Student: The target is protein MobD from Acidithiobacillus ferrooxidans: MAKSIYLIGGSKGGVGKSLVTMATVDYLQERGESVLLIESDTSNPDVWKAYKESTETELINLDEADGWIQLVNLCDSKPDSVVVINAAARNNKGVSAYGETLNSTLAELKRKLVTLWVINRQRDSLELLKEYMDAIPNADVHVVRNGHFGEEKKFELYNGSKLRTAVEERGGQSVTFPDMADRVSDDIYSKRMSISVALKELPIGNRAELTRWRNEAKKVLEGVIHE

The starting minibinder is: MSLYEIFKEDYREYLKENGEEPVSDEKIYKRYKLFKEDYVEEFGEDEDEGEDVDEDGLTPLQRLRIMLPKFFDIL

Modelled complex:
Amino acid sequence: MAKSIYLIGGSKGGVGKSLVTMATVDYLQERGESVLLIESDTSNPDVWKAYKESTETELINLDEADGWIQLVNLCDSKPDSVVVINAAARNNKGVSAYGETLNSTLAELKRKLVTLWVINRQRDSLELLKEYMDAIPNADVHVVRNGHFGEEKKFELYNGSKLRTAVEERGGQSVTFPDMADRVSDDIYSKRMSISVALKELPIGNRAELTRWRNEAKKVLEGVIHE
Amino acid sequence: MSLYEIFKEDYREYLKENGEEPVSDEKIYKRYKLFKEDYVEEFGEDEDEGEDVDEDGLTPLQRLRIMLPKFFDIL
């Protein structure tokens, strides 16, 4: 069986998709998996910048049909690598228009598509999730509350929604990702560091906070990543 | 007619048309507050029901009528 494809999605920028993507890559690499990282955020390719020298990475424009064709062909060529996609929020139109290219080929690829949908507390992130689920019916979908926006209970719109019910009735989980102190995340972004590099090179206090965050993120990811 | 009153009337009609059980006024108001936070962020705190159109040619009421069904589908 080929390895799974993980797509990290979410609404517009600022929902924290990049840190969830980085945590996912870090989790998989620590477990000894070969990772193929696909960056689709061509305007803010933060994850690509941090990982391009240490991890196999590709930039793919998922706003265009050709990007989806490239994605499927690349997945087919690398069956032993776990694929991790950092999806841009604006790609929802591309998902609606062209996502069937991936959706319809998952069975022939013999790969599962697992989506980690990162949300803030606003309705926009949920509307885009509903659109995604409608467009990619073969994806297993989990919702990731970004703890940067508050404690789990503060996500009242999602927590009480029919959308949450739909996610969970399809077998998905609703989880909450830990918040990282701004001093640490700012350093990681500005210095274009992977998590593994940051754990070695940041000041000792930053590394301690990063370690705390990383351990909590691993607990969350253990529930939704199954290789 | 206030934004809340429009929300409440449209939500009750949505529930009725979809065969869903009525919800209490307290629950409607709680959901309205969540909606209003997003509405104010997008359009400002102006609760006026004026007929001035936006860049897309929509009055505030027309835009509201587009937003509400999508929001109710999530709730």

Tutor: All structures and outcomes here come from computation rather than experiment.

Student: Is Lys30His an improvement or a regression over the start?

Tutor: A predicted improvement, so it becomes the reference, the design we build on. The start has no reliable placement, whereas this variant docks with His30, in its second helix, grazing target Glu156. So slight a contact hardly explains the gain.

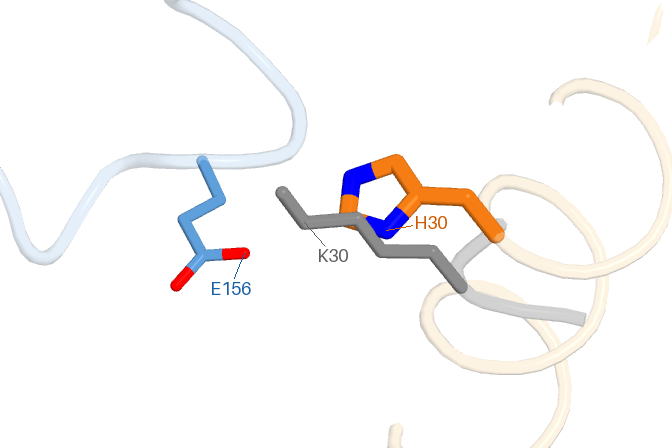
Lys30His is shown with target Glu156, the old side chain in gray, the new in orange and the target in blue. In every panel, a dashed line is a polar contact in that particular model; the text counts only contacts that most of the models share.

Student: What does Arg31Tyr/Val40Glu do to binding?

Tutor: It leaves predicted binding about unchanged, so the reference stays. Either residue at binder position 31 only brushes target Gly160, and position 40 makes no lasting contact. Elsewhere, contacts with target Lys162 and Leu163 are lost at no evident cost.

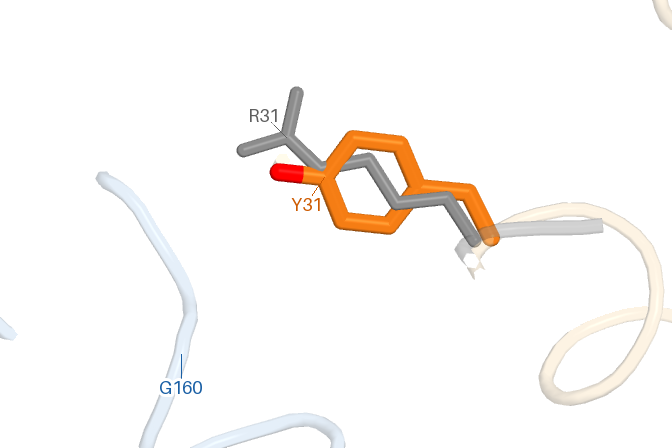
Arg31Tyr is shown with target Gly160.

Student: Does His30Lys/Arg31Asn/Leu34Phe/Asp38Ser make the binder stickier?

Tutor: No, it is predicted to be far less sticky. In the reference, Leu34 rests against target Glu156 and Leu157, and Asp38 forms a salt bridge with target Arg123. The variant has no dependable pose, and no single change can be blamed.

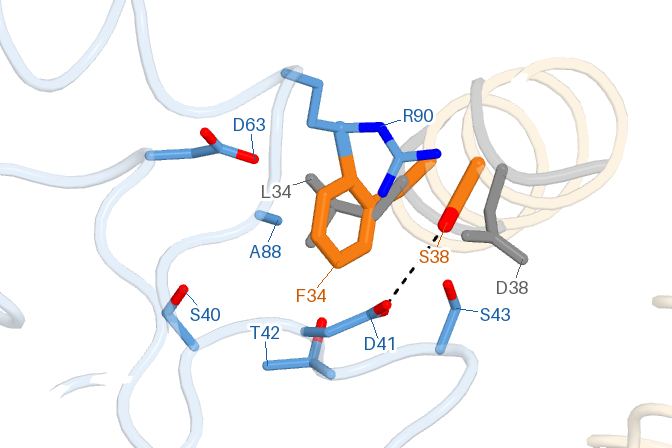
Leu34Phe/Asp38Ser is shown near target Asp41, Asp63 and Arg90, with the old binder overlaid on the new pose.

Student: How would you characterise Asp38His/Lys70His/Asp73Trp/Ile74Gln?

Tutor: Greatly impaired predicted binding, with uncertain docking. Binder Ile74, in the third helix, normally nestles among target Leu126, Glu127, Lys130 and Leu163. Polar glutamine may suit that patch poorly, though the Asp38 salt bridge is removed too.

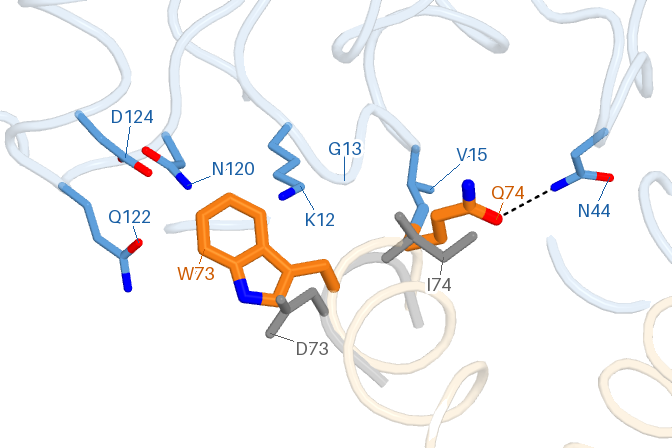
Asp73Trp/Ile74Gln is shown near target Lys12, Asn120 and Gln122, with the old binder overlaid on the new pose.

Student: Is Asp38Ser/Phe43Asn/Gly50Asp/Arg65Lys an improvement or a regression?

Tutor: Neither; it is predicted to perform on par and is not kept. Binder Ser38 gives up the salt bridge but still hydrogen-bonds to the backbone of target Arg123 and adds a bond to Gln122, which may compensate. The other changed positions make no lasting target contact.

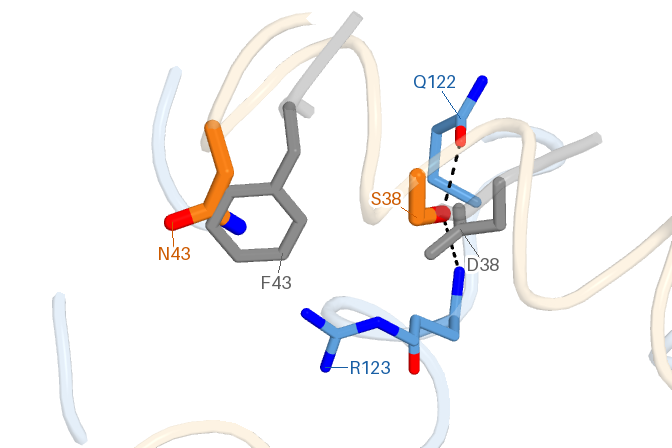
Asp38Ser/Phe43Asn is shown with target Gln122 and Arg123.

Student: Explain what Glu20Gln/Glu42Tyr/Lys70Asn/Asp73Tyr does.

Tutor: It severely impairs modelled binding, leaving no clear placement. In the reference, Glu20 pairs with target Lys162 and Glu42 with target Arg123. Neutral replacements cannot form those salt bridges, a plausible cost that this step does not isolate.

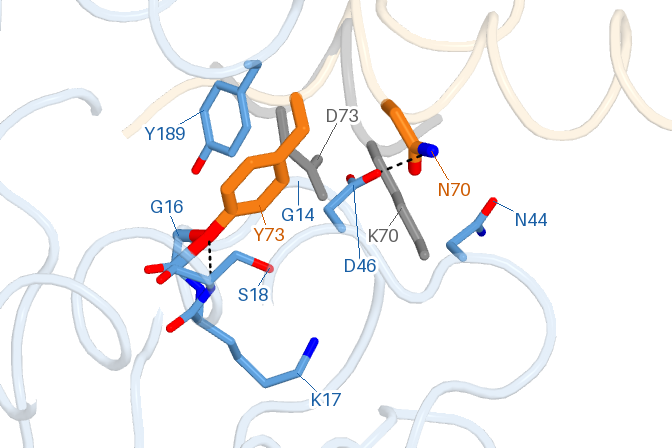
Lys70Asn/Asp73Tyr is shown near target Lys17, Asp46 and Tyr189, with the old binder overlaid on the new pose.

Student: Does Glu42Asp/Met67Tyr make it stickier?

Tutor: No, less sticky in the prediction, and the pose is uncertain. The shorter aspartate may struggle to reach target Arg123, or tyrosine may crowd the spot where binder Met67 skims target Arg123 and Glu127.

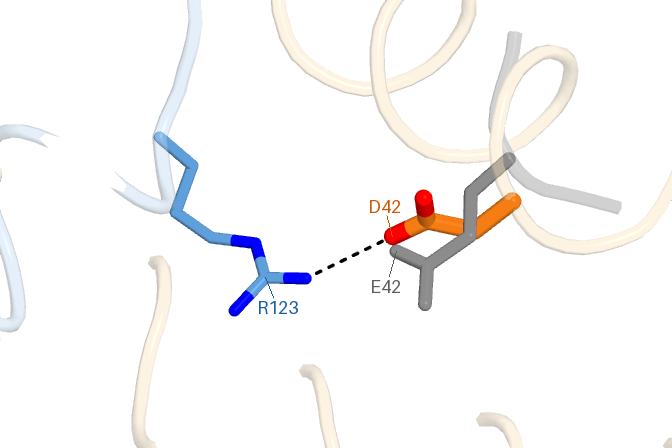
Glu42Asp is shown with target Arg123.

Student: Characterise the outcome of Ile6Phe/Leu34Phe.

Tutor: Much weaker predicted binding, without a settled pose. Binder Ile6 has no stable target contact, while Leu34 lies against target Glu156 and Leu157. The larger rings might disturb the binder's fold, the interface or both.

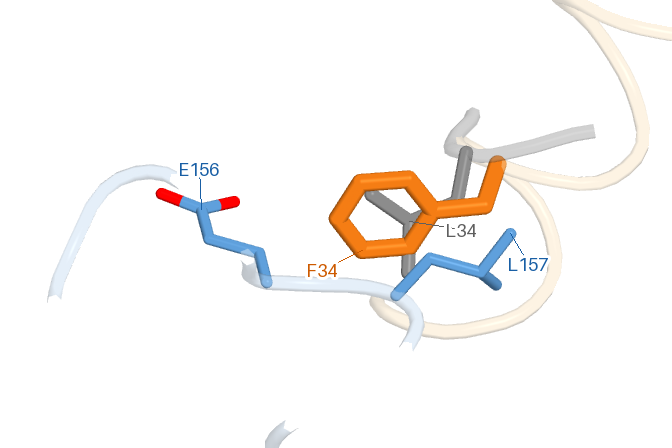
Leu34Phe is shown with target Glu156 and Leu157.

Student: Is Leu34Phe alone an improvement or a regression?

Tutor: A large predicted regression. This change is enough to lose reliable docking. With the rest of this reference unchanged, the rigid ring may not fit where leucine meets target Glu156 and Leu157.

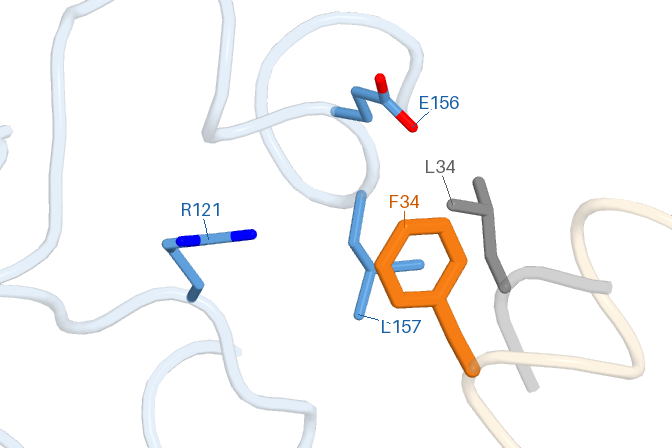
Leu34Phe is shown with target Arg121, Glu156 and Leu157.

Student: What does Ile6Leu/Asp10Glu/Asp38Ser/Val53Glu do?

Tutor: It sharply impairs computed binding and leaves the placement unresolved. Of these binder positions, only 38 steadily touches the target, at Arg123. Serine is tolerated there in an earlier step, so the contacts do not explain this loss.

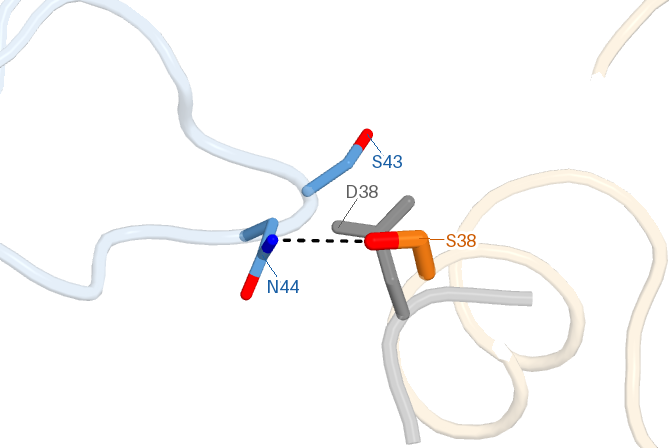
Asp38Ser is shown near target Ser43 and Asn44, with the old binder overlaid on the new pose.

Student: Does Asp38Ser by itself make the binder stickier?

Tutor: No, about equally sticky by prediction, so the reference keeps Asp38. Serine loses the salt bridge yet still touches and hydrogen-bonds to target Arg123, and binder Phe35 now leans on that arginine. A negative charge at 38 therefore seems dispensable.

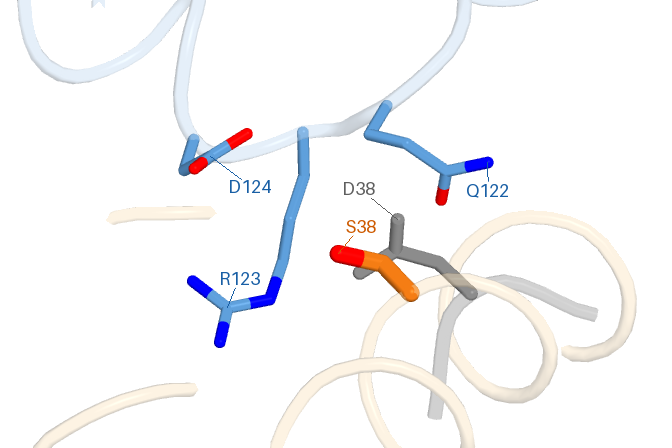
Asp38Ser is shown with target Gln122, Arg123 and Asp124.

Student: How would you characterise Asp38Arg?

Tutor: Impaired predicted binding, with no trustworthy pose. A long, positive side chain replaces the partner of target Arg123, probably bringing repulsion or crowding that aspartate and serine avoid.

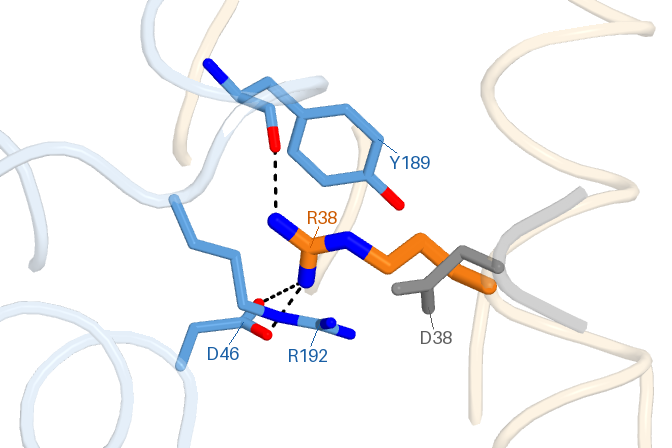
Asp38Arg is shown near target Asp46, Tyr189 and Arg192, with the old binder overlaid on the new pose.

Student: Is Val23Asp/Leu58Gly an improvement or a regression?

Tutor: A large regression in the model, and docking becomes uncertain. Neither binder loop residue has a lasting target contact to lose. Removing two hydrophobic side chains might instead loosen the binder's own structure.

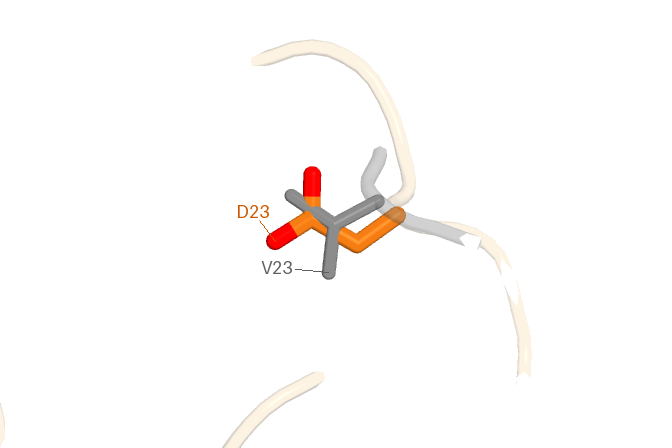
Val23Asp is shown with the old binder overlaid on the new pose and no target residue close enough to draw.

Student: Explain what Leu34Phe/Asp38Ser does.

Tutor: It enhances predicted binding and becomes the reference. Binder Phe34 sits against target Leu157, giving up leucine's contact with Glu156, while Ser38 hydrogen-bonds to target Arg123. Binder Phe35 and Glu20 gain packing against target Arg123 and Lys162 respectively, although the salt bridges from positions 38 and 42 are gone.

Separately, Leu34Phe is very harmful and Asp38Ser is neutral, so the gain belongs to the pair. Perhaps the smaller serine lets the helix settle in a way that accommodates the ring.

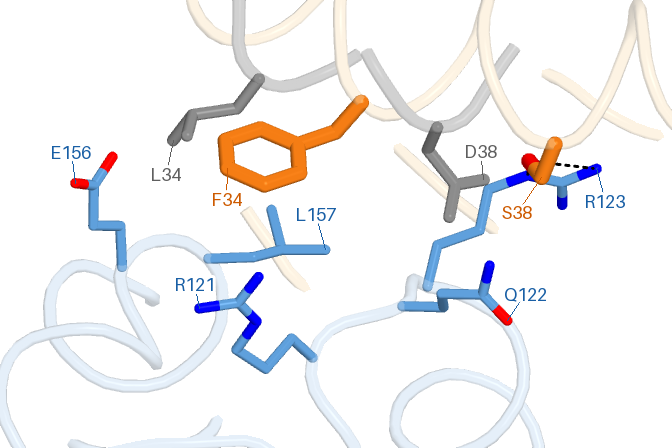
Leu34Phe/Asp38Ser is shown with target Arg121, Gln122, Arg123, Glu156 and Leu157.

Student: Does Phe43Asn make this reference stickier?

Tutor: No, it is expected to be far less sticky, with no convincing pose. Binder Phe43 has no steady target partner, so contacts offer no explanation. It may support the fold, but the same change is tolerated in an earlier combination, so any such role depends on context.

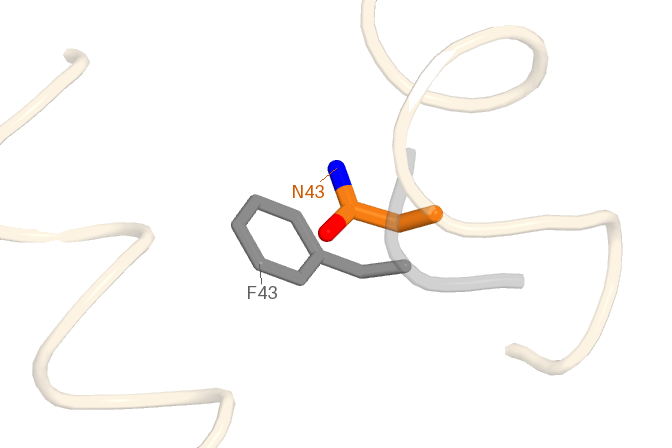
Phe43Asn is shown with no target residue close enough to draw.

Student: Characterise the outcome of His30Lys/Arg31Asn/Val53Glu/Pro69Lys.

Tutor: Slightly improved predicted binding, making this the reference. Binder Lys30 grazes target Glu156 as histidine does, Asn31 loses a faint touch on target Gly160, and positions 53 and 69 make no lasting contact. Binder Lys70 gains a salt bridge to target Glu131. Replacing the neighbouring proline might let the third helix adjust, but no change is isolated.

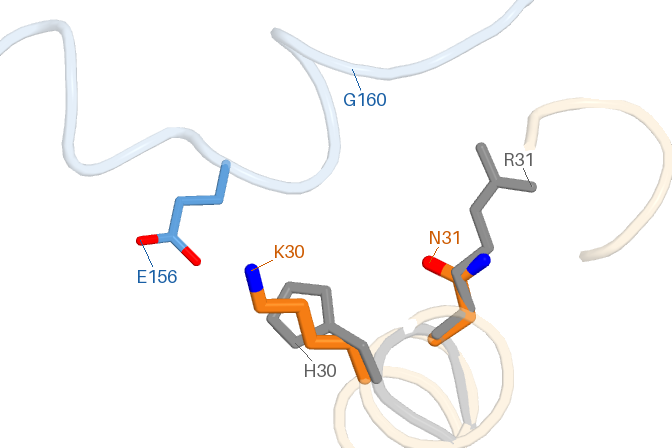
His30Lys/Arg31Asn is shown with target Glu156 and Gly160.

Student: Is Lys30Arg/Phe34Glu/Phe71His/Asp73Glu an improvement or a regression?

Tutor: A large predicted regression, without reliable docking. Binder Phe34 and Phe71 both cover target Leu157 in the reference, and Phe71 also meets target Arg123. Polar replacements probably weaken that packing, and Glu34 may repel target Glu156, though the effects cannot be separated.

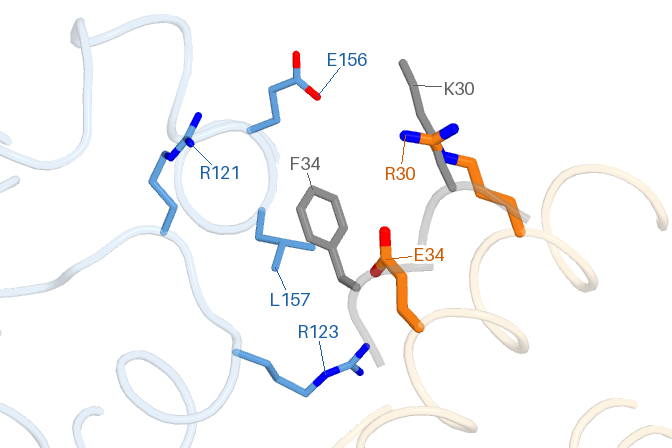
Lys30Arg/Phe34Glu is shown with target Arg121, Arg123, Glu156 and Leu157.

Student: Which design is best overall?

Tutor: The one carrying Arg31Asn/Leu34Phe/Asp38Ser/Val53Glu/Pro69Lys, with position 30 back to lysine. It is predicted to bind far better than the start, with moderate confidence in its interface.

Its sequence is: MSLYEIFKEDYREYLKENGEEPVSDEKIYKNYKFFKESYVEEFGEDEDEGEDEDEDGLTPLQRLRIMLKKFFDIL

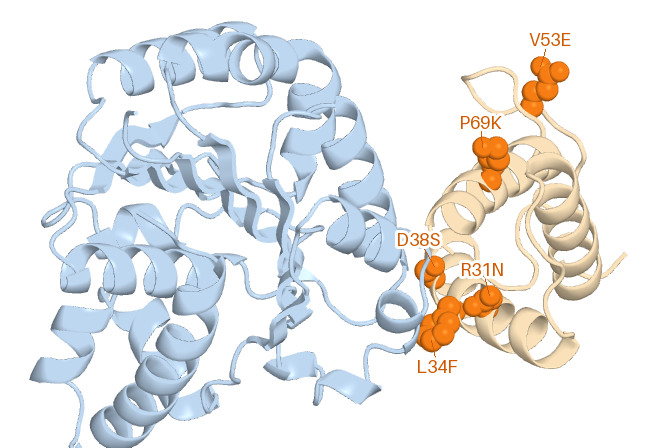
The final complex is shown with the target in pale blue, the binder in pale orange and side chains that differ from the start as orange spheres.

Student: What does this target want from a binder?

Tutor: The predictions favor hydrophobic packing from the second and third helices. Binder Phe34 and Phe71 cover target Leu157, Phe35 and Phe71 lie against target Arg123, and Ile74 fits beside target Leu126 and Leu163. Phenylalanine at 34 is favored only alongside the small, hydrogen-bonding Ser38, and even that pair depends on its surroundings: with Lys30 and Asn31 it fares badly unless Val53Glu/Pro69Lys is also present.

Around this core, they favor complementary polar groups. Binder Tyr14 and acidic Glu20 engage target Lys162, Glu37 hydrogen-bonds to target Gln122, and basic Lys70 pairs with target Glu131. The backbone of binder Ile74 and Leu75 also bonds to the target's backbone around Lys162.

They disfavor arginine at binder position 38, and combinations that make 34, 71 or 74 polar or neutralise 20 and 42. They also argue for caution in removing hydrophobic residues such as binder Val23, Phe43 and Leu58, even though these make no steady contact with the target.